Designing a minibinder for a BLUF domain-containing protein

A phenylalanine, set among threonines and a serine along one strand, marks the binding site on this BLUF domain-containing protein from Alphaproteobacteria. Helices and loops surround the strand, and a 65-residue binder lays its two helices across the site. Every structure and outcome here is computed, with binding judged by a model's assessment of the interface and never measured.

Target sequence: MRTKRTSLVNLIYFSRLSLAADAPTRARQVSEIAKHAQKKNEFAVITSFLILEGNFAVQIIEGERLSVNETFQRIAADARHRDVKIVEWREIIKRAFVTSFTTGIRGGTTEAHFSKAGLLPMLQRGTPKASTIHNLATTLQHDTMSKQGIDHLFG

Starting binder sequence: SREELREAFDEYNEVFDEYIDALERYVAGLDTPDREEAFEEYLEAFADHVNAFQNLVAARRRARQ

Backbone model:
């Protein structure tokens, strides 16, 4: 019975997006990526967090091994994601993220978090560190949850 | 129950669509004077999304019994 818990995995990948410079078009591209990545499945639970910085997408995906594999295959096949590279694949005991899809975007109130993390130079070199990605994503999620007074949902 | 799961699933899909709409407006407004207002609307939609997702997960757990 305990072996079912060992099927919970964490996948981190990054890719290049071809986002338009025009803000309305760029916003629709982001929303379409979110809708496509979120194929609803009431019996399979995927949790994730997407970081958008420059034209890079960095995503952490958590769930049962088969579900995560299927989700990643859709991403790798999606023409909007170029140069997809896996940063980390590992078994986990507990999820870090609280929704099926949330995004953190650099700018405004998040600027200090992104600047401190220093992720963009790593992405440009093609060697982002899993710990940097995870720390930034969890910081962004916590900051957003704290602003809404829902920190307790971390459990 | 199956009924509880179906209701939670329907609510989740509605809230998810609202979350994506708020996300789109926030991204579109990032370089505009409306950025702070769009972000506040996004935060509210995010909180609703978290709650609806947690309700769906709980309903799914109960239906598996």
């Amino acid at each position: 019975m305990r072996t079912k818990r060992t099927s919970l995995v964490n996948l981190i990948y990054f890719s290049r997006l071809s986002l338009a410079a025009d803000a309305p078009t760029r916003a629709r591209q982001v929303s379409e990526i979110a809708k496509h990545a979120q194929k609803k499945n009431e019996f399979a639970v995927i949790t994730s967090f997407l970081i958008l910085e420059g034209n890079f997408a960095v995503q952490i995906i958590e769930g049962e091994r088969l579900s995560v594999n299927e989700t990643f295959q859709r991403i790798a096949a999606d023409a909007r994601h170029r140069d997809v590279k896996i940063v980390e694949w590992r078994e986990i005991i507990k999820r870090a993220f609280v929704t099926s899809f949330t995004t953190g975007i650099r700018g405004g109130t998040t600027e200090a978090h992104f600047s401190k993390a220093g992720l963009l130079p790593m992405l440009q070199r093609g060697t982002p560190k899993a710990s940097t990605i995870h720390n930034l994503a969890t910081t962004l999620q916590h900051d957003t949850m704290s602003k809404q007074g829902i920190d307790h949902l971390f459990g | 129950s199956r009924e509880e799961l179906r209701e939670a699933f329907d609510e989740y899909n509605e809230v998810f669509d609202e979350y994506i709409d708020a996300l789109e407006r926030y991204v579109a407004g990032l370089d505009t004077p409306d950025r702070e207002e769009a972000f506040e609307e996004y935060l509210e939609a995010f909180a609703d999304h978290v709650n609806a997702f947690q309700n769906l997960v709980a309903a799914r757990r109960r239906a598996r019994q």

All substitutions are in the binder. Each design is built on, and compared with, the baseline, meaning the best design so far.

1. What does Leu23Ser + Phe39Tyr + Ala47Val do to the starting binder? It is predicted to diminish binding. On the first helix, Ser23 trades leucine's nonpolar contact with target Thr103 for a hydrogen bond. On the second, Tyr39 bonds to target Lys147 and Val47 still meets target Gln148, but binder Leu43 loses touch with target Thr144 and Lys147. The new bonds may not repay the lost packing.

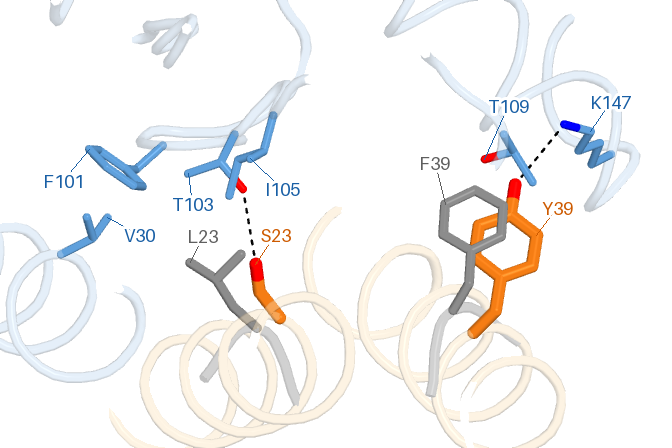
Phe39Tyr and Leu23Ser near target Thr103, Thr109 and Lys147, with old side chains gray, new ones orange and target residues blue. These views use one predicted model apiece and draw its polar contacts as dashes; only those that persist from model to model count as bonds in the text.

2. How does Ile20Leu + Phe53Tyr + Gln54Phe fare? It ranks lower. Phe53, on the second helix, rests against target Val45, Thr47, Val98, Thr99 and Ser100; tyrosine keeps only Val98 and Thr99, perhaps because its hydroxyl fits poorly. Phe54 reaches target Leu153 and Phe154 but forfeits a hydrogen bond to the Val98 backbone. Leu20 shifts from target Ser31 toward Ala34.

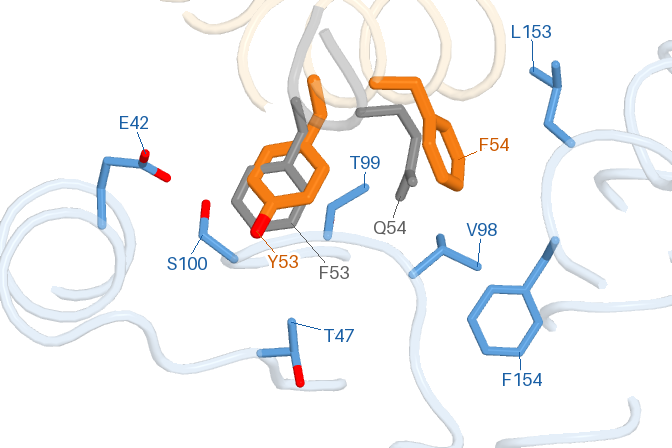
Phe53Tyr and Gln54Phe with target Thr47, Val98, Thr99, Leu153 and Phe154.

3. What comes of Tyr42Val + His49Tyr + Arg64Gln? The design is expected to be a much weaker binder, and the model cannot place it reliably. Valine cannot make Tyr42's hydrogen bond to the target Thr103 backbone, and tyrosine may crowd target Thr99, where His49 sits. Arg64 only grazes the target in the baseline.

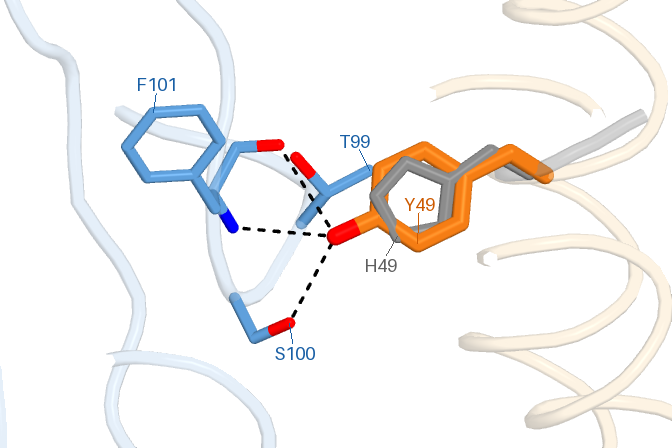
His49Tyr beside target Thr99, Ser100 and Phe101.

4. Where does Leu23Phe + Glu24Pro + Arg60Phe rank? Lower than the baseline. Phe23 reaches more of the target, including Leu52 and Ile105, but Pro24 loses the hydrogen bond to target Ser31 and may strain the first helix. Phe60 stays against target Phe43 and Val45, yet cannot replace arginine's bonds to the backbone of Glu42 and Phe43.

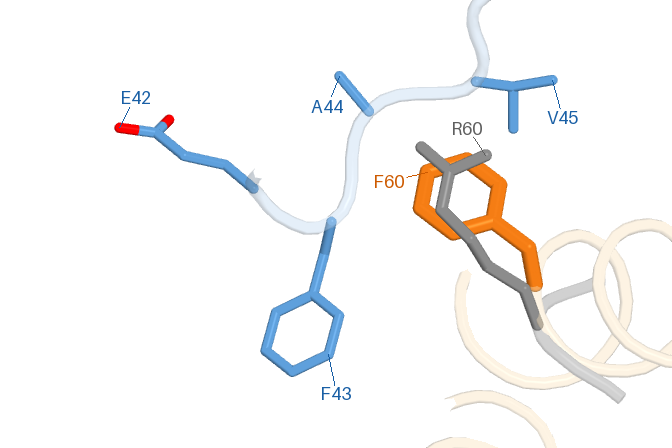
Arg60Phe at the target loop from Glu42 to Val45.

5. And Tyr42Phe + Arg60Phe? This pair is expected to make a weaker binder. Without a hydroxyl, Phe42 merely brushes target Thr103, and Phe60 finds no lasting partner. Both substitutions remove hydrogen bonds to the target backbone, a plausible cost, though their shares cannot be separated.

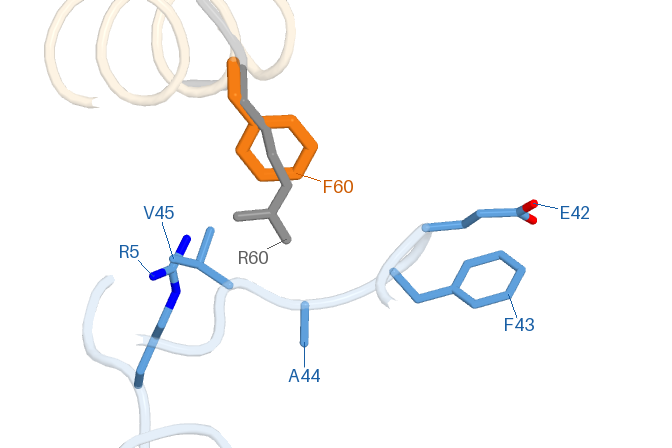
Arg60Phe with target Glu42, Phe43, Ala44 and Val45.

6. What is the effect of Tyr19Gln + Glu44Tyr? Predicted binding diminishes. Tyr19 reaches from the first helix to bond with the target Thr103 backbone, whereas the shorter glutamine only skims Phe101 and Thr102. Binder position 44 hardly meets target Gln148 either way, so position 19 seems the likelier cause.

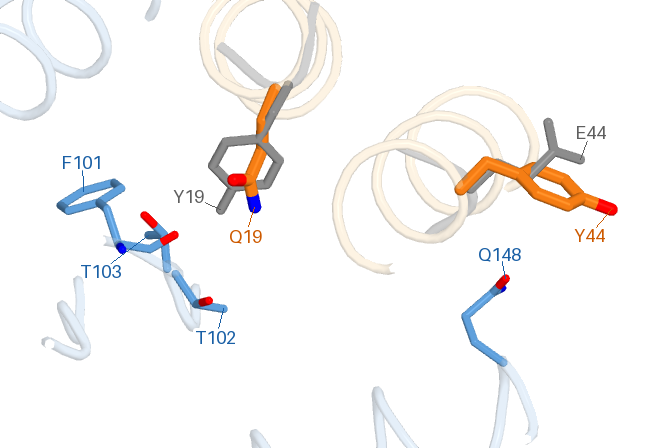
Tyr19Gln and Glu44Tyr with target Phe101, Thr102, Thr103 and Gln148.

7. How does the first helix take Asn13Tyr + Leu23Asn? The design ranks far lower, with no dependable bound arrangement. Asn13 lies only loosely by target Lys40, and a bulky ring may not fit there. Asparagine also makes Leu23's nonpolar contact with target Thr103 polar. Either explanation is conjecture.

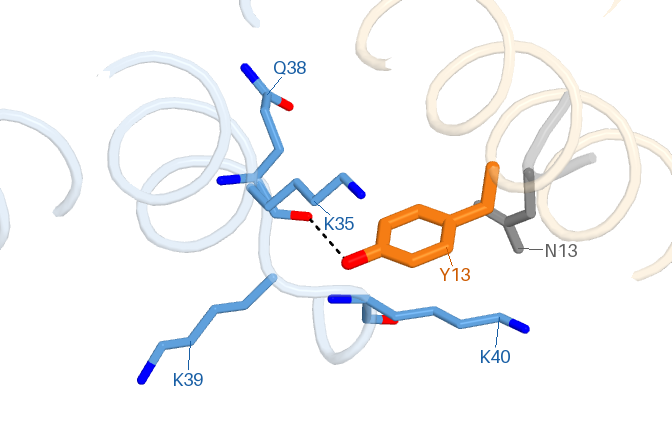
Asn13Tyr near target Lys35, Gln38, Lys39 and Lys40.

8. What about Ala47Leu + Phe53Ile? These are predicted to diminish binding sharply, leaving the binder's placement uncertain. Leucine adds bulk beside target Gln148. Isoleucine stays hydrophobic, but its branched shape probably cannot cover the patch around target Thr47 and Val98 as Phe53's flat ring does.

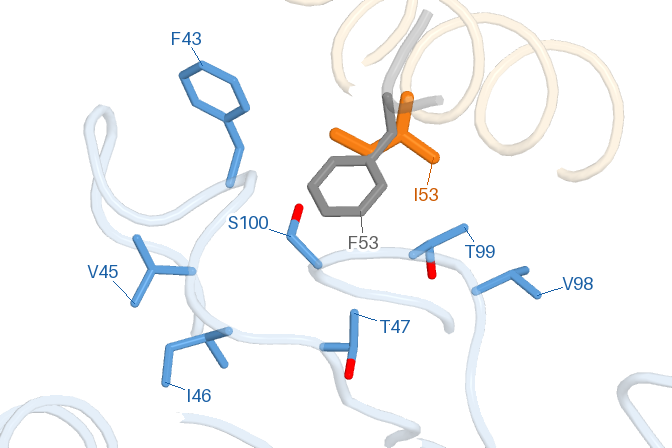
Phe53Ile with target Val45, Thr47, Val98, Thr99 and Ser100.

9. What does Phe16Gln do alone? It ranks about level, so the baseline stays. The ring, on the first helix, lies against target Gln38 and Phe101; glutamine instead forms hydrogen bonds with Gln38 and Ser100. Polar bonding apparently compensates for aromatic contact here.

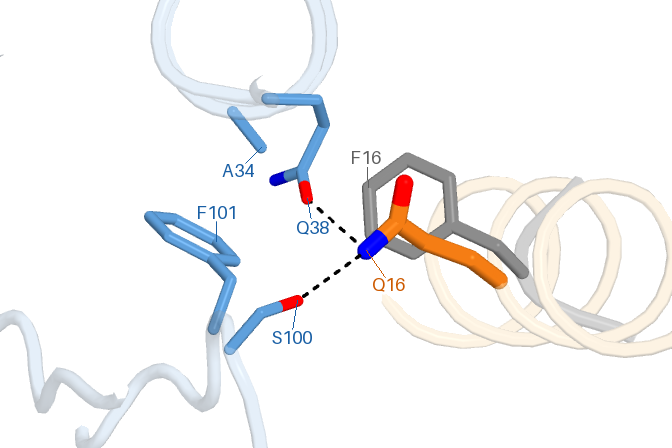
Phe16Gln among target Ala34, Gln38, Ser100 and Phe101.

10. How does Phe16Leu + Ala28Met + Phe46Leu compare? Predicted binding is essentially unchanged, and the baseline stands. Leu16 loses target Phe101, while Leu46, on the second helix, keeps target Thr102 and Met145 but loses Thr144 and Ile150. Met28 settles against target Ala23, Pro24 and Ala27, possibly offsetting the smaller side chains.

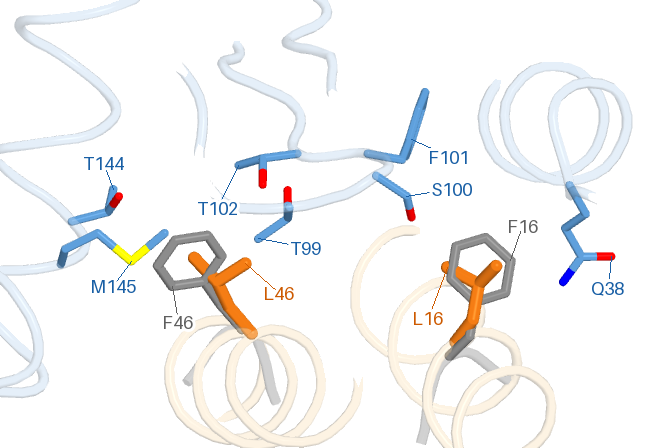
Phe46Leu and Phe16Leu with target Gln38, Phe101, Thr102, Thr144 and Met145.

11. What follows from Tyr42Arg + Phe53Asn? A far weaker binder is expected, and no convincing complex emerges. Flexible, charged arginine replaces the tyrosine bonded to the target Thr103 backbone. Small, polar asparagine presumably leaves much of Phe53's patch on the target uncovered.

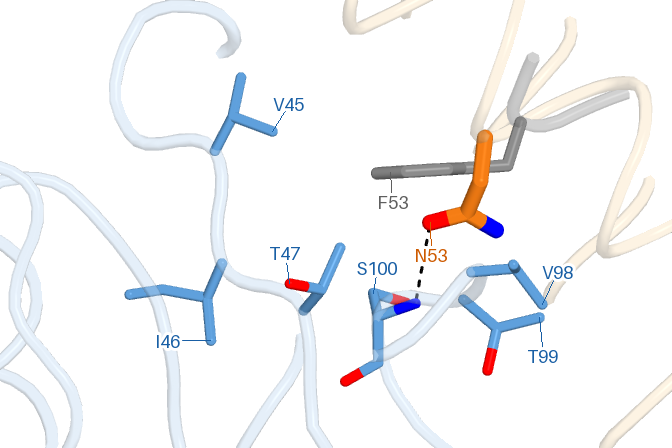
Phe53Asn facing target Val45, Thr47, Val98 and Ser100.

12. What happens with Phe39Tyr + Glu44Lys? The pair is predicted to boost binding and becomes the baseline. Phe39 simply leans on target Lys147; tyrosine's hydroxyl bonds to it while the side chain meets target Thr109. Lys44 remains marginal beside target Gln148, although its reversed charge could matter. Tyr39 also appears in design 1, suggesting that its companions cause that setback.

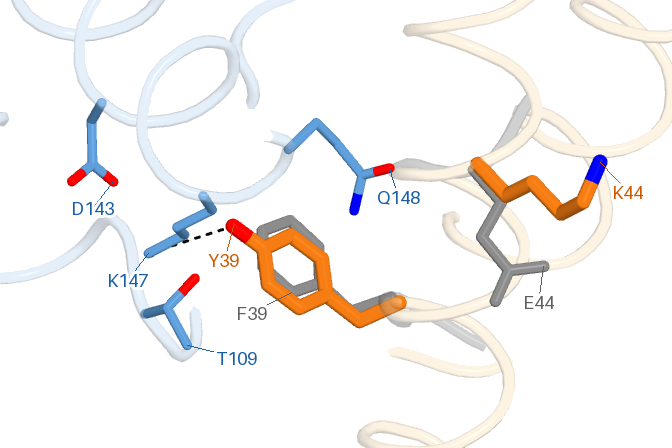
Phe39Tyr and Glu44Lys near target Thr109, Asp143, Lys147 and Gln148.

13. Where does Tyr12Phe + Leu43Gln land? It ranks higher, and both substitutions carry forward. Gln43 adds a hydrogen bond to target Thr144 while staying against Gln148, a sensible match for this polar helix face. Phe12 gives up its bond to target Ser100 and rests on Gln38, and binder His49 gains a bond to target Thr99. Either substitution could drive the gain.

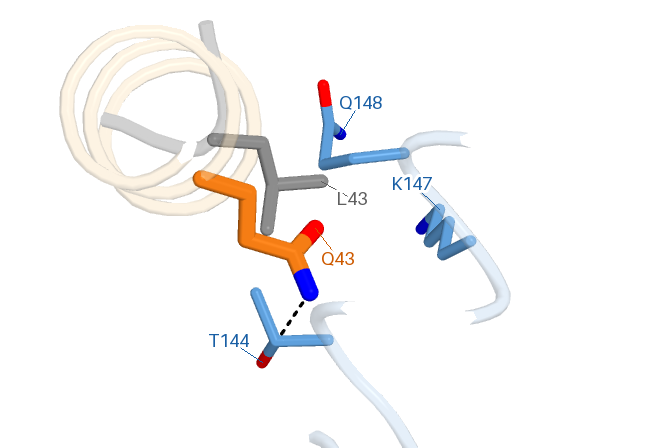
Leu43Gln beside target Thr144, Lys147 and Gln148.

14. What does Arg2Phe + Tyr39Gln + Phe53Asn yield? It is expected to be a much weaker binder. Position 2 has no steady partner before or after, and Gln39 forms hydrogen bonds with target Thr109. Asn53 bonds to the target Val98 backbone but abandons Thr47 and Ser100, and binder Gln43 loses its bond to target Thr144. Every design lacking Phe53 has ranked lower, which implicates the missing ring, though it is never replaced alone.

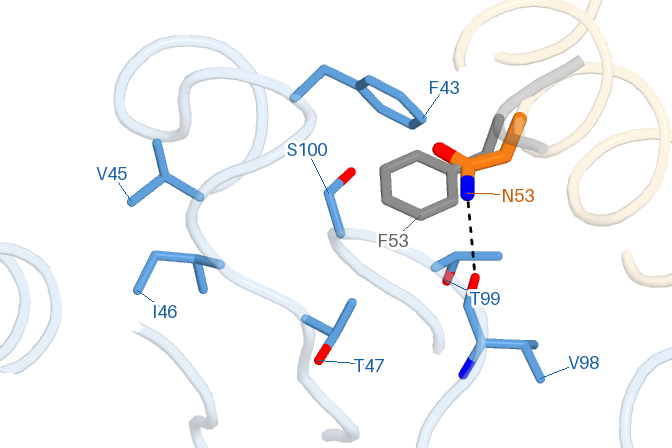
Phe53Asn with target Thr47, Val98, Thr99 and Ser100.

15. Does Arg64Gln matter by itself? Predicted binding holds steady, and the substitution is not kept. Near the binder's C-terminus, neither side chain engages the target consistently. This suggests that design 3 suffers from its other substitutions.

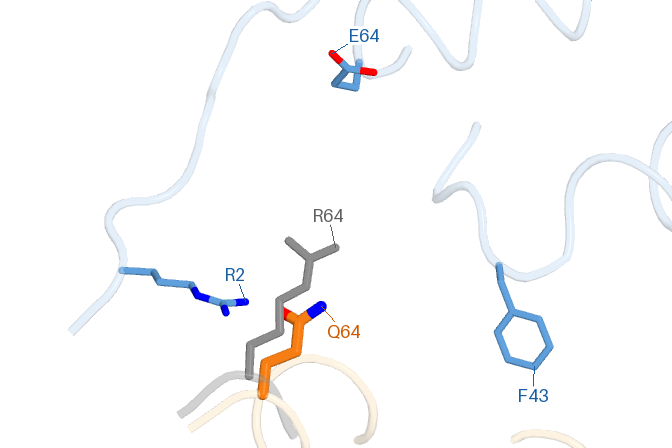
Arg64Gln near target Arg2, Phe43 and Glu64.

16. What does Phe46Trp bring? It is predicted to boost binding and joins the baseline. Tryptophan keeps phenylalanine's contacts with target Thr102, Thr144 and Met145, extends to Val98, Thr99 and Gln141, and forms a hydrogen bond with Thr102. Binder Tyr19 also gains a bond to the target Phe101 backbone. This lone substitution earns the credit, probably because the larger ring, with its NH donor, better fills a partly polar space between strand and helix.

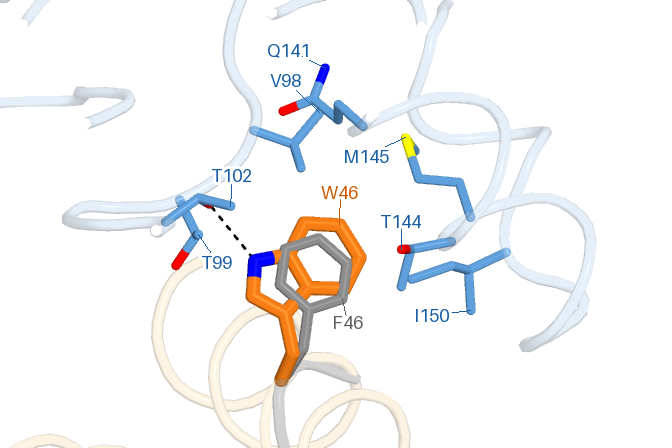
Phe46Trp among target Val98, Thr99, Thr102, Gln141, Thr144 and Met145.

17. How does Tyr19Leu + Glu24Ala + Ala28Tyr turn out? It ranks about the same and is set aside. Leu19 loses the bonds to the backbone of target Phe101 and Thr103, and Ala24 loses the bond to target Ser31. Tyr28's contact with target Ala23 and Pro24 may compensate, as may a salt bridge from binder Glu40 to target Lys147. Tyr19 therefore looks dispensable in some settings.

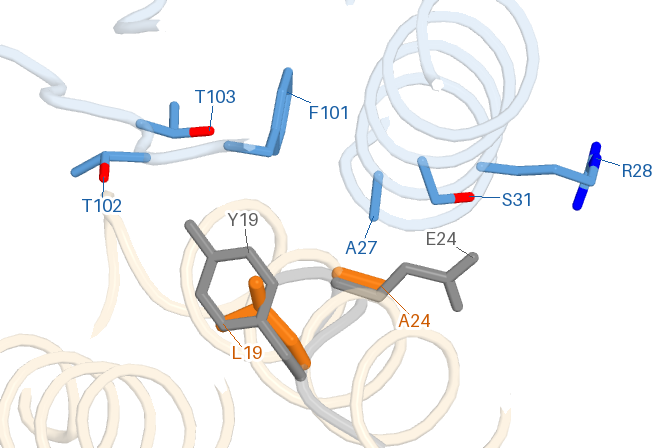
Glu24Ala and Tyr19Leu with target Ala27, Ser31, Phe101 and Thr103.

18. What results from Phe9Lys + Ala28Lys + Tyr42Leu? A comparable binder is expected, so the baseline remains. Lys9 loses phenylalanine's contacts with target Lys40 and Glu42, and Leu42 loses the bond to the target Thr103 backbone, while Lys28 touches target Pro24. The contacts do not explain why these losses cost so little, but Tyr42 appears not to be essential here.

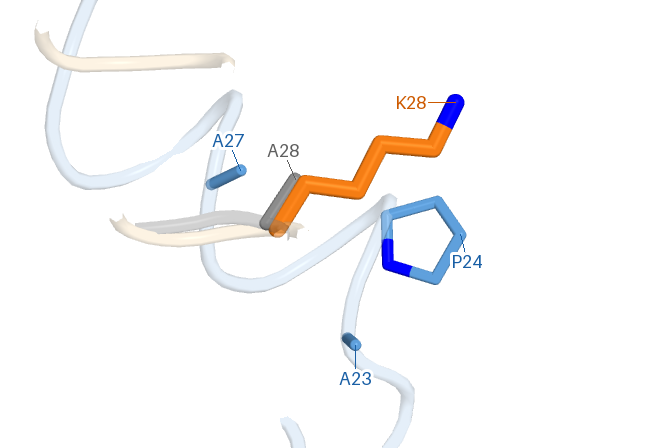
Ala28Lys by target Ala23, Pro24 and Ala27.

19. What do Leu5Phe + Ala28Tyr + Asn51Phe do together? The design ranks higher and becomes the baseline. Asn51 has no steady partner, whereas Phe51 nestles against target Ile150, Leu153 and Phe154, a hydrophobic patch suited to a ring. Tyr28 covers target Ala23 and Pro24, which alanine scarcely engages. Phe5 meets target Glu42, which also gains a salt bridge from binder Arg2. The wider footprint probably helps, but no substitution is isolated.

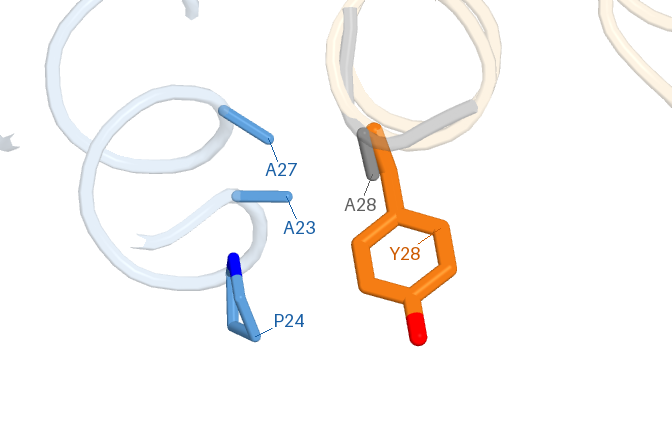
Ala28Tyr next to target Ala23, Pro24 and Ala27.

Design 19 is the best overall and is expected to be a far stronger binder than the start, with a confidently modelled interface. It carries Leu5Phe + Tyr12Phe + Ala28Tyr + Phe39Tyr + Leu43Gln + Glu44Lys + Phe46Trp + Asn51Phe.

Final binder sequence: SREEFREAFDEFNEVFDEYIDALERYVYGLDTPDREEAYEEYQKAWADHVFAFQNLVAARRRARQ

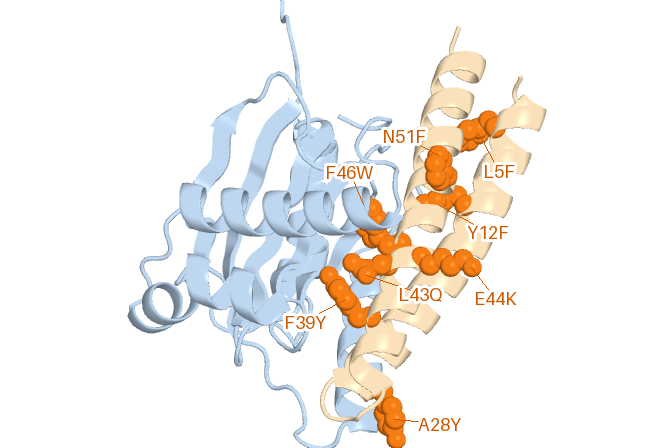
The whole final complex, with the target pale blue, the binder pale orange and side chains that differ from the start as orange spheres.

What does this target want from a binder? The predictions favor large aromatic side chains on the second helix: tryptophan at 46 between target Thr102 and Met145, the best-isolated gain, and phenylalanine at 53 over target Thr47 and Val98 to Ser100. With less certainty, they favor Phe51 against the target's hydrophobic Ile150, Leu153 and Phe154, Tyr39 by target Thr109, and a hydrogen-bonding Gln43 facing target Thr144. Phe5 and Tyr28 may usefully extend the edges.

Binder Tyr19, Tyr42 and Arg60 supply hydrogen bonds to the target backbone, although each tyrosine can give way to leucine in certain combinations. Positions 16 and 64 tolerate glutamine. The predictions argue against replacing Phe53 or Leu23, putting phenylalanine at 60, or introducing proline at 24, with the caution that each of these is seen only alongside other substitutions.